The starting design was an 84-residue helical minibinder, modelled against a cyclic nucleotide-binding domain-containing protein. All structures and binding effects described here were computed, and none was measured.

Target sequence: MFKEYKTNDLITIKLSNGEELLCKFLSTNEGYVEVEKGLVLMQGPQGIALGTFFSTANPEKAIKIASNNITAIAEINPKLKDQYNNVFSKIKTTAKPNIIV

Starting binder sequence: QHWRDYDVRRVIRLIRRFAREEGLPVKEENLSERAVRGMIRFVFDLYRRQGAPPPSSEELGRYIARGLNNPLFEIMYERYAAAQ

Here is the predicted structure of the unmutated complex.
Amino acid sequence: MFKEYKTNDLITIKLSNGEELLCKFLSTNEGYVEVEKGLVLMQGPQGIALGTFFSTANPEKAIKIASNNITAIAEINPKLKDQYNNVFSKIKTTAKPNIIV
Amino acid sequence: QHWRDYDVRRVIRLIRRFAREEGLPVKEENLSERAVRGMIRFVFDLYRRQGAPPPSSEELGRYIARGLNNPLFEIMYERYAAAQ
């Protein structure tokens, strides 16, 4: 089911709870799929947006998604590629880890 | 409240107002009464599926103004409209 994807492909996953996850594919393993940089489709007070999928997870690490919780996997809609990448672009990064005086 | 009860022309004026306030571009070809009525129905159904109270005309105007500049909204609306 998942062998068609390569590491770093931008994909979307329909989860068993109905959430739609956008992420980078890393690998397929027994019982789970590894992904990173997951964003989930959200309806908020300001409209339809992308939010953090797993806010309490380490953002520097991959996330394992149990295969039995995956309803469908597909390539990301091409019209969403720029919006997805802009979440992680330099324009979003305002912090500089400055030190000191 | 039913999606047919909204004043489409008022919602169009609100879309223009909120887009201006937020510095968002507006293409007038997207603001025909037929197009906006379709988007009102779409947003109304989104609120209903989420269990939220029906949106006000102001909420519709803001939602659609932002949506016309948001690829997520455009994709979801295109699929919704095609399923009619």

The binder engaged the target mainly through its third and fourth helices. From the third, Tyr63 and Arg66 met the target's strand and loop between Gln43 and Ile48. In the connecting loop, binder Asn70 hydrogen-bonded to the target's Ile48 backbone and to Gln83. The fourth helix laid Leu72, Phe73, Ile75 and Met76 across a hydrophobic surface that included target Leu41, Ile48 and Leu80, while its Glu78 formed a salt bridge with target Lys79. This design served as the initial running best.

The first variant, with arginine in place of Tyr63 and valine in place of Ile75, was predicted to diminish binding. The tyrosine had hydrogen-bonded to target Gln43 and rested on Gly47 and Ile48; the isoleucine had touched target Asn77, Lys79 and Leu80. The variant could not be placed reliably, perhaps because both sites lost hydrophobic surface.

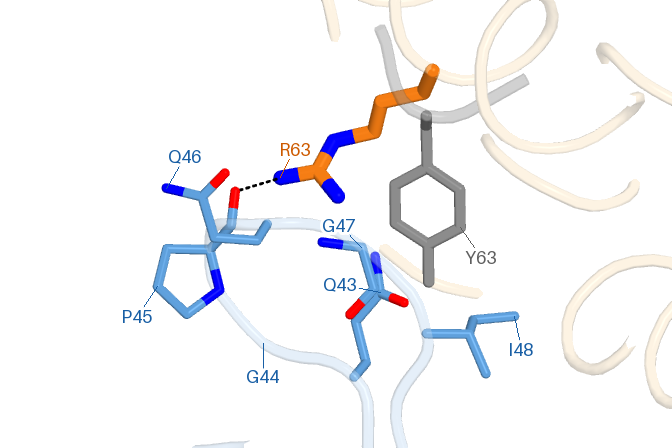
Arginine (orange) in place of Tyr63 (gray), beside target residues Gln43 through Ile48 (blue). Each close-up shows one of several predicted models, with close polar atoms joined by dashes; the text goes by what most predictions agree on, which may be fewer bonds.

Glutamate in place of Leu46, lysine in place of Leu72 and glutamate in place of Ile75 were together expected to reduce affinity. Leu46 had been peripheral, but Leu72 had nestled among target Leu41, Ile48, Ala49, Leu50, Leu80 and Gln83. Burying charge on such a surface is costly, which may explain why no dependable binding arrangement emerged.

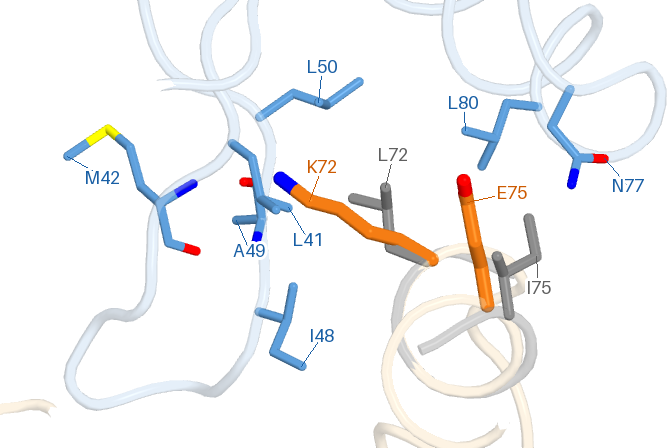
Lysine in place of Leu72 and glutamate in place of Ile75, overlaid on the earlier pose near target Leu41, Ile48 and Leu80.

A variant with serine in place of Leu46, threonine in place of Tyr47 and alanine in place of Gln50 was predicted to destabilize the complex. These second-helix residues had only grazed target Gln43, with Leu46 also brushing Ile48. Such faint contacts did not explain why the binder's position became uncertain.

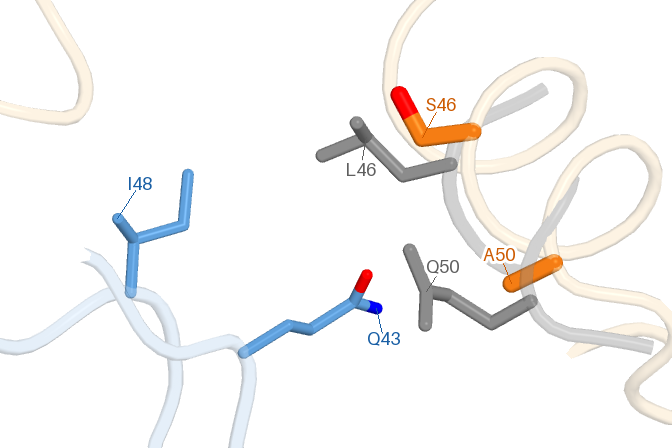
Alanine in place of Gln50 and serine in place of Leu46, overlaid on the earlier pose near target Gln43 and Ile48.

With leucine in place of Arg66 and phenylalanine in place of Met76, affinity was expected to fall. Arg66 had hydrogen-bonded to the backbone of target Gln46, which a leucine side chain cannot do. Met76 had lain against target Leu41 and Ile48, where a rigid ring might fit less easily. Either substitution could have accounted for the unresolved docking.

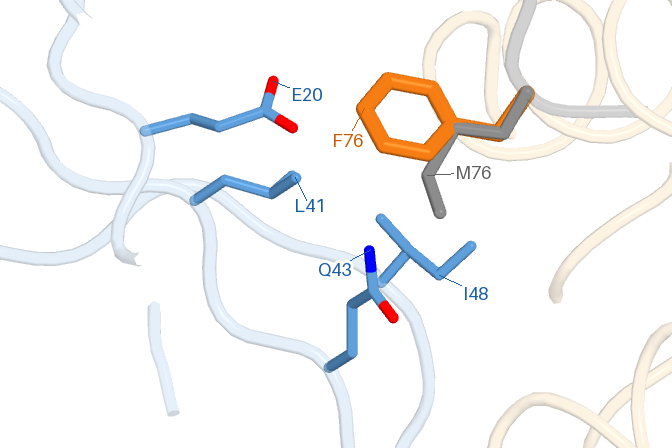
Phenylalanine in place of Met76, with target Glu20, Leu41, Gln43 and Ile48.

Arginine in place of Tyr63, this time alone, was predicted to diminish binding, and it left the complex poorly defined. Arginine can donate hydrogen bonds, but its flexible, charged side chain was probably a poor substitute for a ring lying over target Gly47 and Ile48.

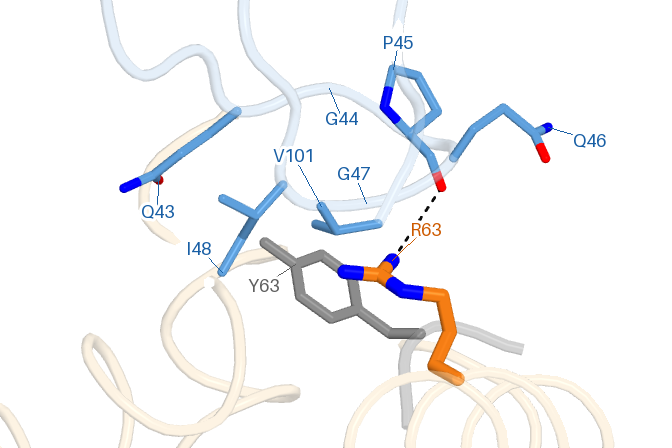
Arginine in place of Tyr63, with target Gln43 through Ile48 and Val101.

Glutamate in place of Tyr63 was predicted to destabilize the complex. It might in principle have accepted a hydrogen bond from target Gln43, but no trustworthy arrangement appeared. Since both signs of charge had fared poorly, the site seemed to prefer an uncharged side chain.

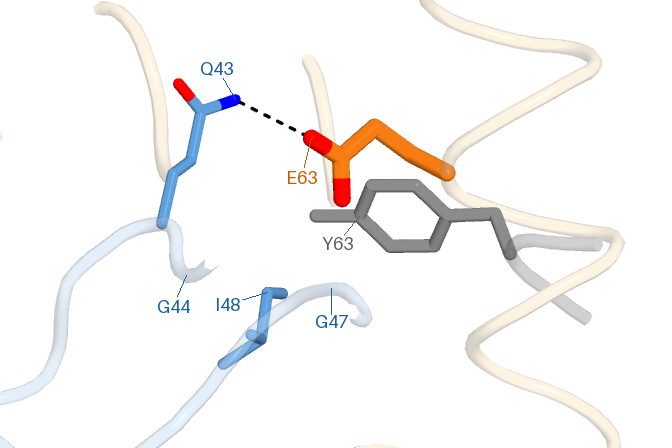
Glutamate in place of Tyr63, with target Gln43, Gly44, Gly47 and Ile48.

The next variant had arginine in place of Leu46, serine in place of Arg66 and phenylalanine in place of Leu72, and was expected to reduce affinity. Its position on the target was unclear. Serine may have been too short to reach target Gln46, and phenylalanine too bulky for the space between target Leu41 and Leu80, though the effects were not separated.

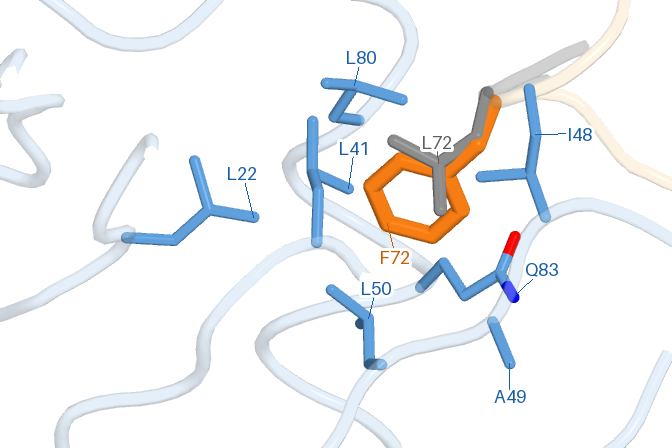
Phenylalanine in place of Leu72, among target residues including Leu41, Ile48, Leu50 and Leu80.

For histidine in place of Tyr63, the prediction was diminished binding, with no settled placement. Histidine kept an aromatic ring and the ability to hydrogen-bond, but it is shorter and more polar than tyrosine and probably covered target Gly47 and Ile48 less well.

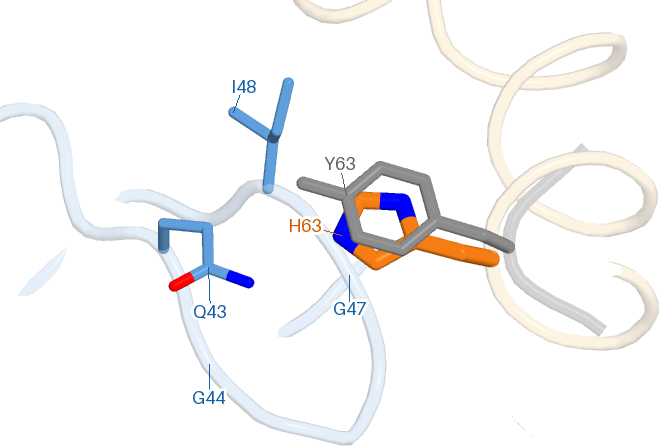
Histidine in place of Tyr63, with target Gln43, Gly44, Gly47 and Ile48.

Leucine in place of Tyr63, valine in place of Leu72 and threonine in place of Ile75 were jointly predicted to destabilize the complex. The fit could not be resolved. Valine and threonine branch close to the backbone and suit helices relatively poorly, and threonine also brought a polar group to a position facing target Leu80. The starting design remained the running best.

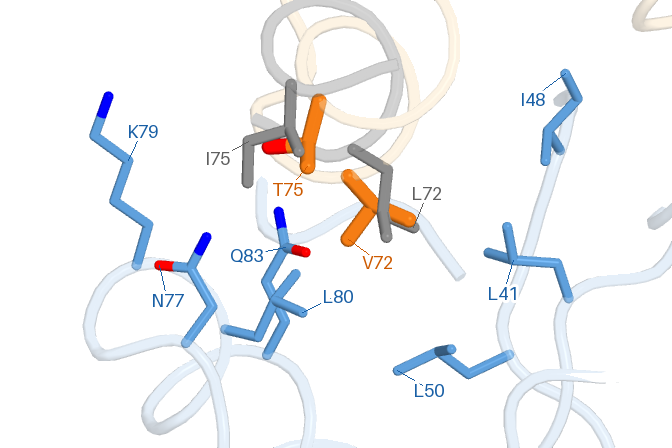
Valine in place of Leu72 and threonine in place of Ile75, near target Leu41, Ile48, Asn77 and Leu80.

Leucine in place of Tyr63, alanine in place of Leu72 and leucine in place of Phe73 were jointly predicted to boost binding greatly. The binder shifted on the target. Ala72 touched target Leu41 and made a backbone hydrogen bond to Gln83, Leu73 lay against target Leu41 and Ile48, and Leu63 retained only target Gly47. On the second helix, Val43 and Leu46 now met target Ile48, and Tyr47 met target Gln43.

In exchange, binder Asn70 lost its bond to the target's Ile48 backbone, and Met76 left target Leu41 and Ile48. The small alanine may have let the helices settle differently, though no substitution was isolated. All three were carried forward in the new running best.

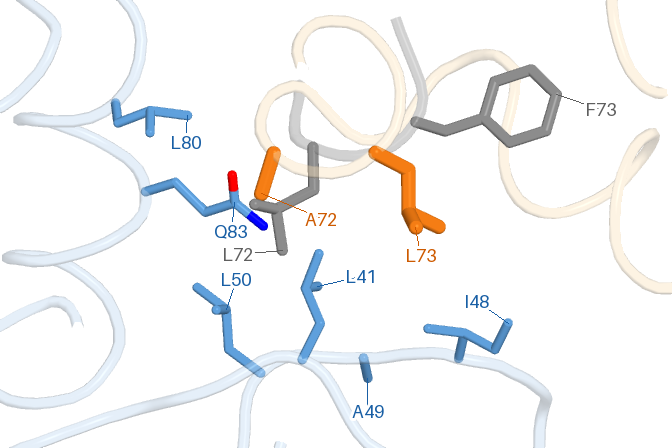
Alanine in place of Leu72 and leucine in place of Phe73, near target Leu41, Ile48, Leu80 and Gln83.

Isoleucine in place of Ala72, combined with valine in place of Ile75, was expected to reduce affinity sharply. No reliable complex resulted. Added bulk at position 72 may have obstructed the backbone's approach to target Gln83, while valine offered less surface to target Asn77 and Leu80.

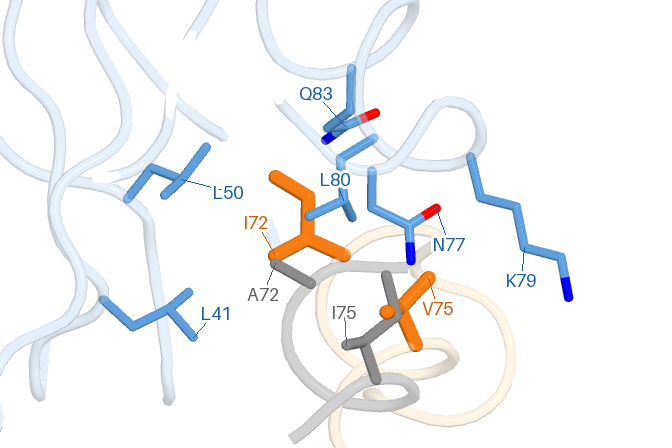
Isoleucine in place of Ala72 and valine in place of Ile75, near target Leu41, Asn77, Leu80 and Gln83.

Methionine in place of Leu46, lysine in place of Gln50 and tryptophan in place of Leu63 were predicted to destabilize the complex severely. In the running best, Leu46 touched target Leu41 and Ile48, and Gln50 touched target Met42 and hydrogen-bonded to the Gln43 backbone. Disturbing these contacts, or crowding target Gly47 with tryptophan, could have left the binder without a clear seat.

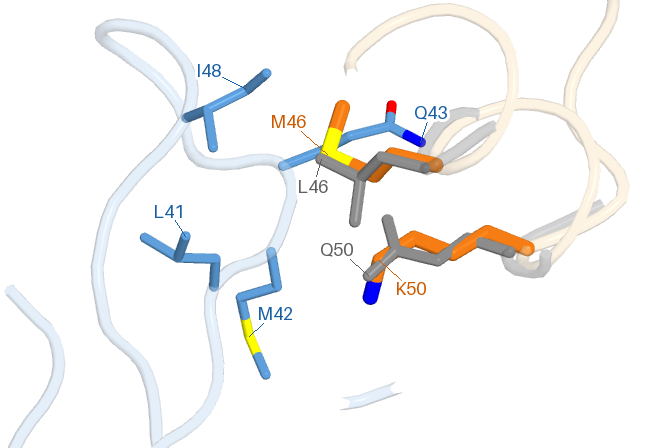
Methionine in place of Leu46 and lysine in place of Gln50, overlaid on the earlier pose near target Leu41, Met42, Gln43 and Ile48.

With leucine in place of Arg49 and alanine in place of Arg79, binding was predicted to diminish greatly. Arg49 had lain against target Glu19, and Arg79 had formed a salt bridge with target Glu20, albeit near the like charge of Lys14. The docking became uncertain, plausibly because the two acidic residues lost their positive partners.

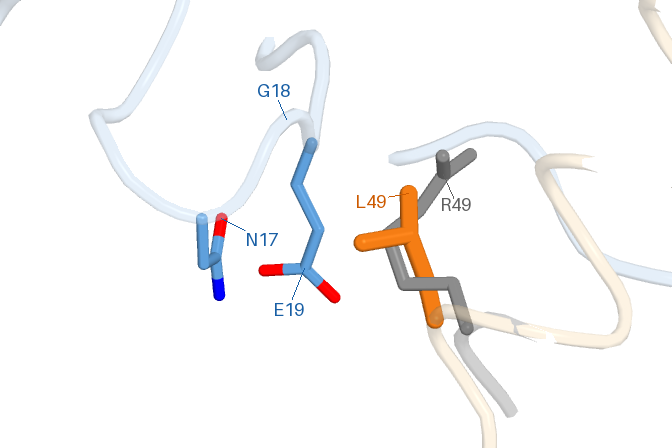
Leucine in place of Arg49, with target Asn17, Gly18 and Glu19.

Isoleucine in place of Leu46 and tyrosine in place of Leu63 were expected to enhance affinity. Ile46 kept target Leu41 and Ile48 and added Met42, while the restored tyrosine covered target Gln46 as well as Gly47. Binder Phe42 also reached target Leu41, and Arg66 hydrogen-bonded to target Gln46. Broader coverage of the strand and loop probably helped, and the pair entered the running best together.

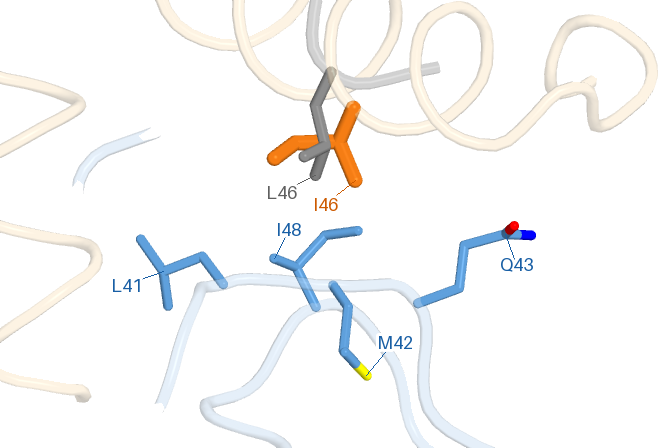
Isoleucine in place of Leu46, with target Leu41, Met42, Gln43 and Ile48.

Phenylalanine in place of Leu73 was predicted to stabilize the complex. The ring touched only target Ile48, whereas leucine had also touched Leu41, but the binder moved again. Ile46 traded target Met42 and Ile48 for Gly44, and Phe42 left target Leu41. Tyr47 came to rest on target Pro45 and hydrogen-bonded to its backbone. The benefit seemed to lie in this reseating, and the variant became the running best.

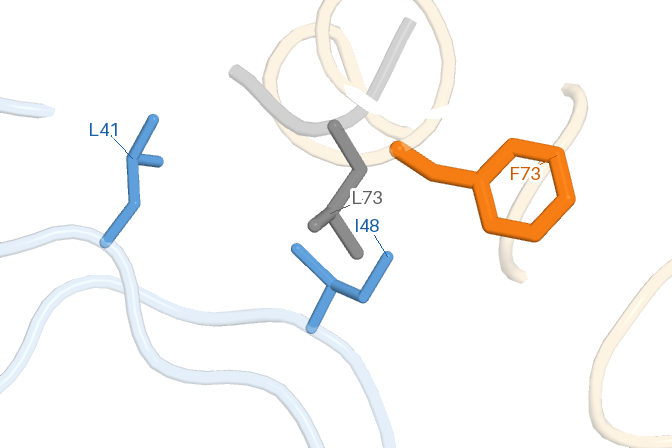
Phenylalanine in place of Leu73, with target Leu41 and Ile48.

Arginine in place of Tyr47 was expected to reduce affinity steeply, and no convincing arrangement was found. Aromatic rings pack well against proline, so tyrosine had probably given target Pro45 a combination of flat surface and hydrogen bond that arginine could not reproduce.

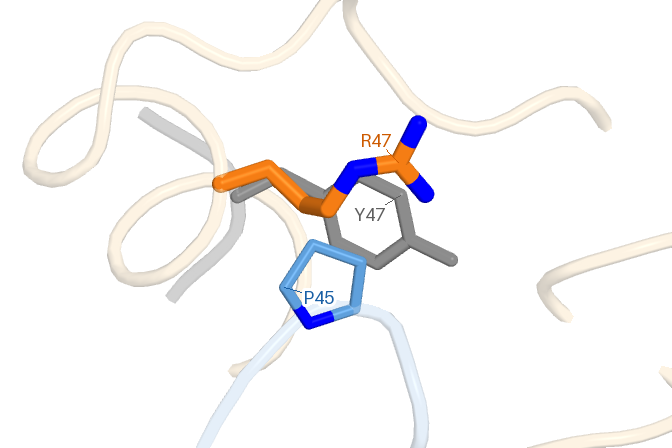
Arginine in place of Tyr47, overlaid on the earlier pose beside target Pro45.

Tyrosine in place of Phe42, alanine in place of Phe73 and lysine in place of Glu78 were predicted to diminish binding substantially. Both phenylalanines had rested on target Ile48; one gained a polar hydroxyl and the other lost its ring. The new lysine might also have repelled target Lys79. Any of these could have made the interface indeterminate.

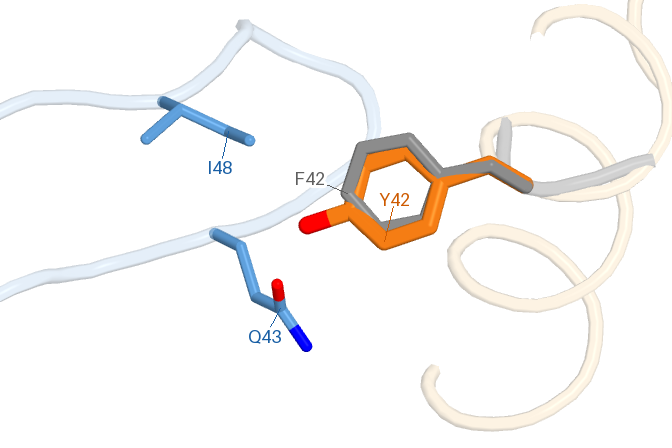
Tyrosine in place of Phe42, overlaid on the earlier pose near target Gln43 and Ile48.

Tryptophan in place of Glu78 was predicted to destabilize the complex. The glutamate had by then only skimmed target Lys79, and tryptophan found no consistent partner on the target. The contacts explained little, although losing a negative charge near that lysine may have mattered.

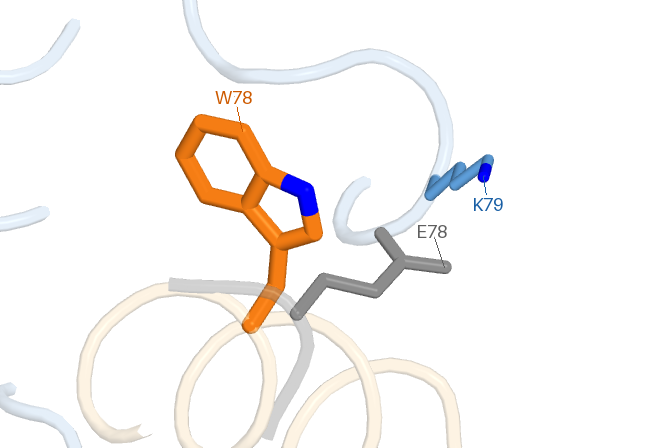
Tryptophan in place of Glu78, with target Lys79.

Phenylalanine in place of Asn70, glutamine in place of Glu78 and tyrosine in place of Arg79 were expected to reduce affinity greatly. In the running best, Asn70 hydrogen-bonded to the target's Ile48 backbone and to Gln83, and Arg79 paired with target Glu20. The new side chains could supply neither those bonds nor that salt bridge, a likely reason the binder had no well-defined position.

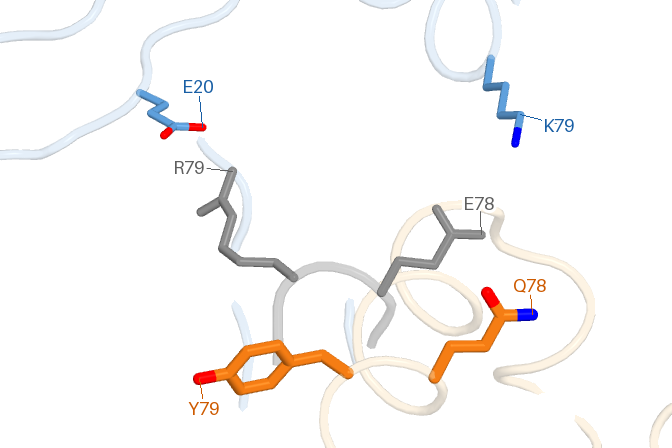
Tyrosine in place of Arg79 and glutamine in place of Glu78, overlaid on the earlier pose near target Glu20 and Lys79.

The best design overall was the variant that restored Phe73. It differed from the start only by isoleucine in place of Leu46 and alanine in place of Leu72, yet it had a confidently modelled interface and was predicted to bind far more strongly.

Final binder sequence: QHWRDYDVRRVIRLIRRFAREEGLPVKEENLSERAVRGMIRFVFDIYRRQGAPPPSSEELGRYIARGLNNPAFEIMYERYAAAQ

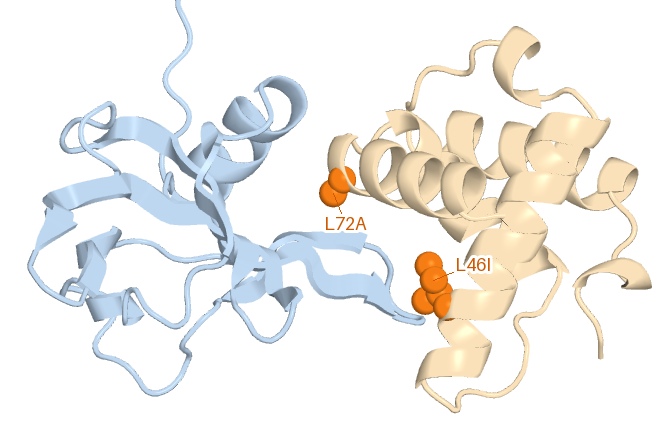
The final complex, with the target in pale blue, the binder in pale orange and the side chains that differ from the start as orange spheres.

The predictions favored a binder that covered target Leu41, Ile48 and Leu80 with hydrophobic side chains: Phe42 and Phe73 on Ile48, Met76 on Leu41 and Ile48, and Ile75 on Leu80. At binder position 72 they favored alanine, with its backbone bonded to target Gln83, although that substitution was never tested alone. Along the target's Gln43-to-Gly47 stretch, they favored Ile46 for packing, with Tyr47, Gln50 and Tyr63 hydrogen-bonding to the backbone. Binder Asn70 bridged target Ile48 and Gln83, while Arg79 and Glu74 supplied opposite charges for target Glu20 and Lys79, respectively.

The clearest things to avoid, according to the single-substitution predictions, were arginine at binder position 47, a charged residue or histidine at 63, and tryptophan at 78. The combined variants argued more tentatively against bulk at 72, smaller or polar residues at 75, and removal of the polar contacts made by Asn70 and Arg79.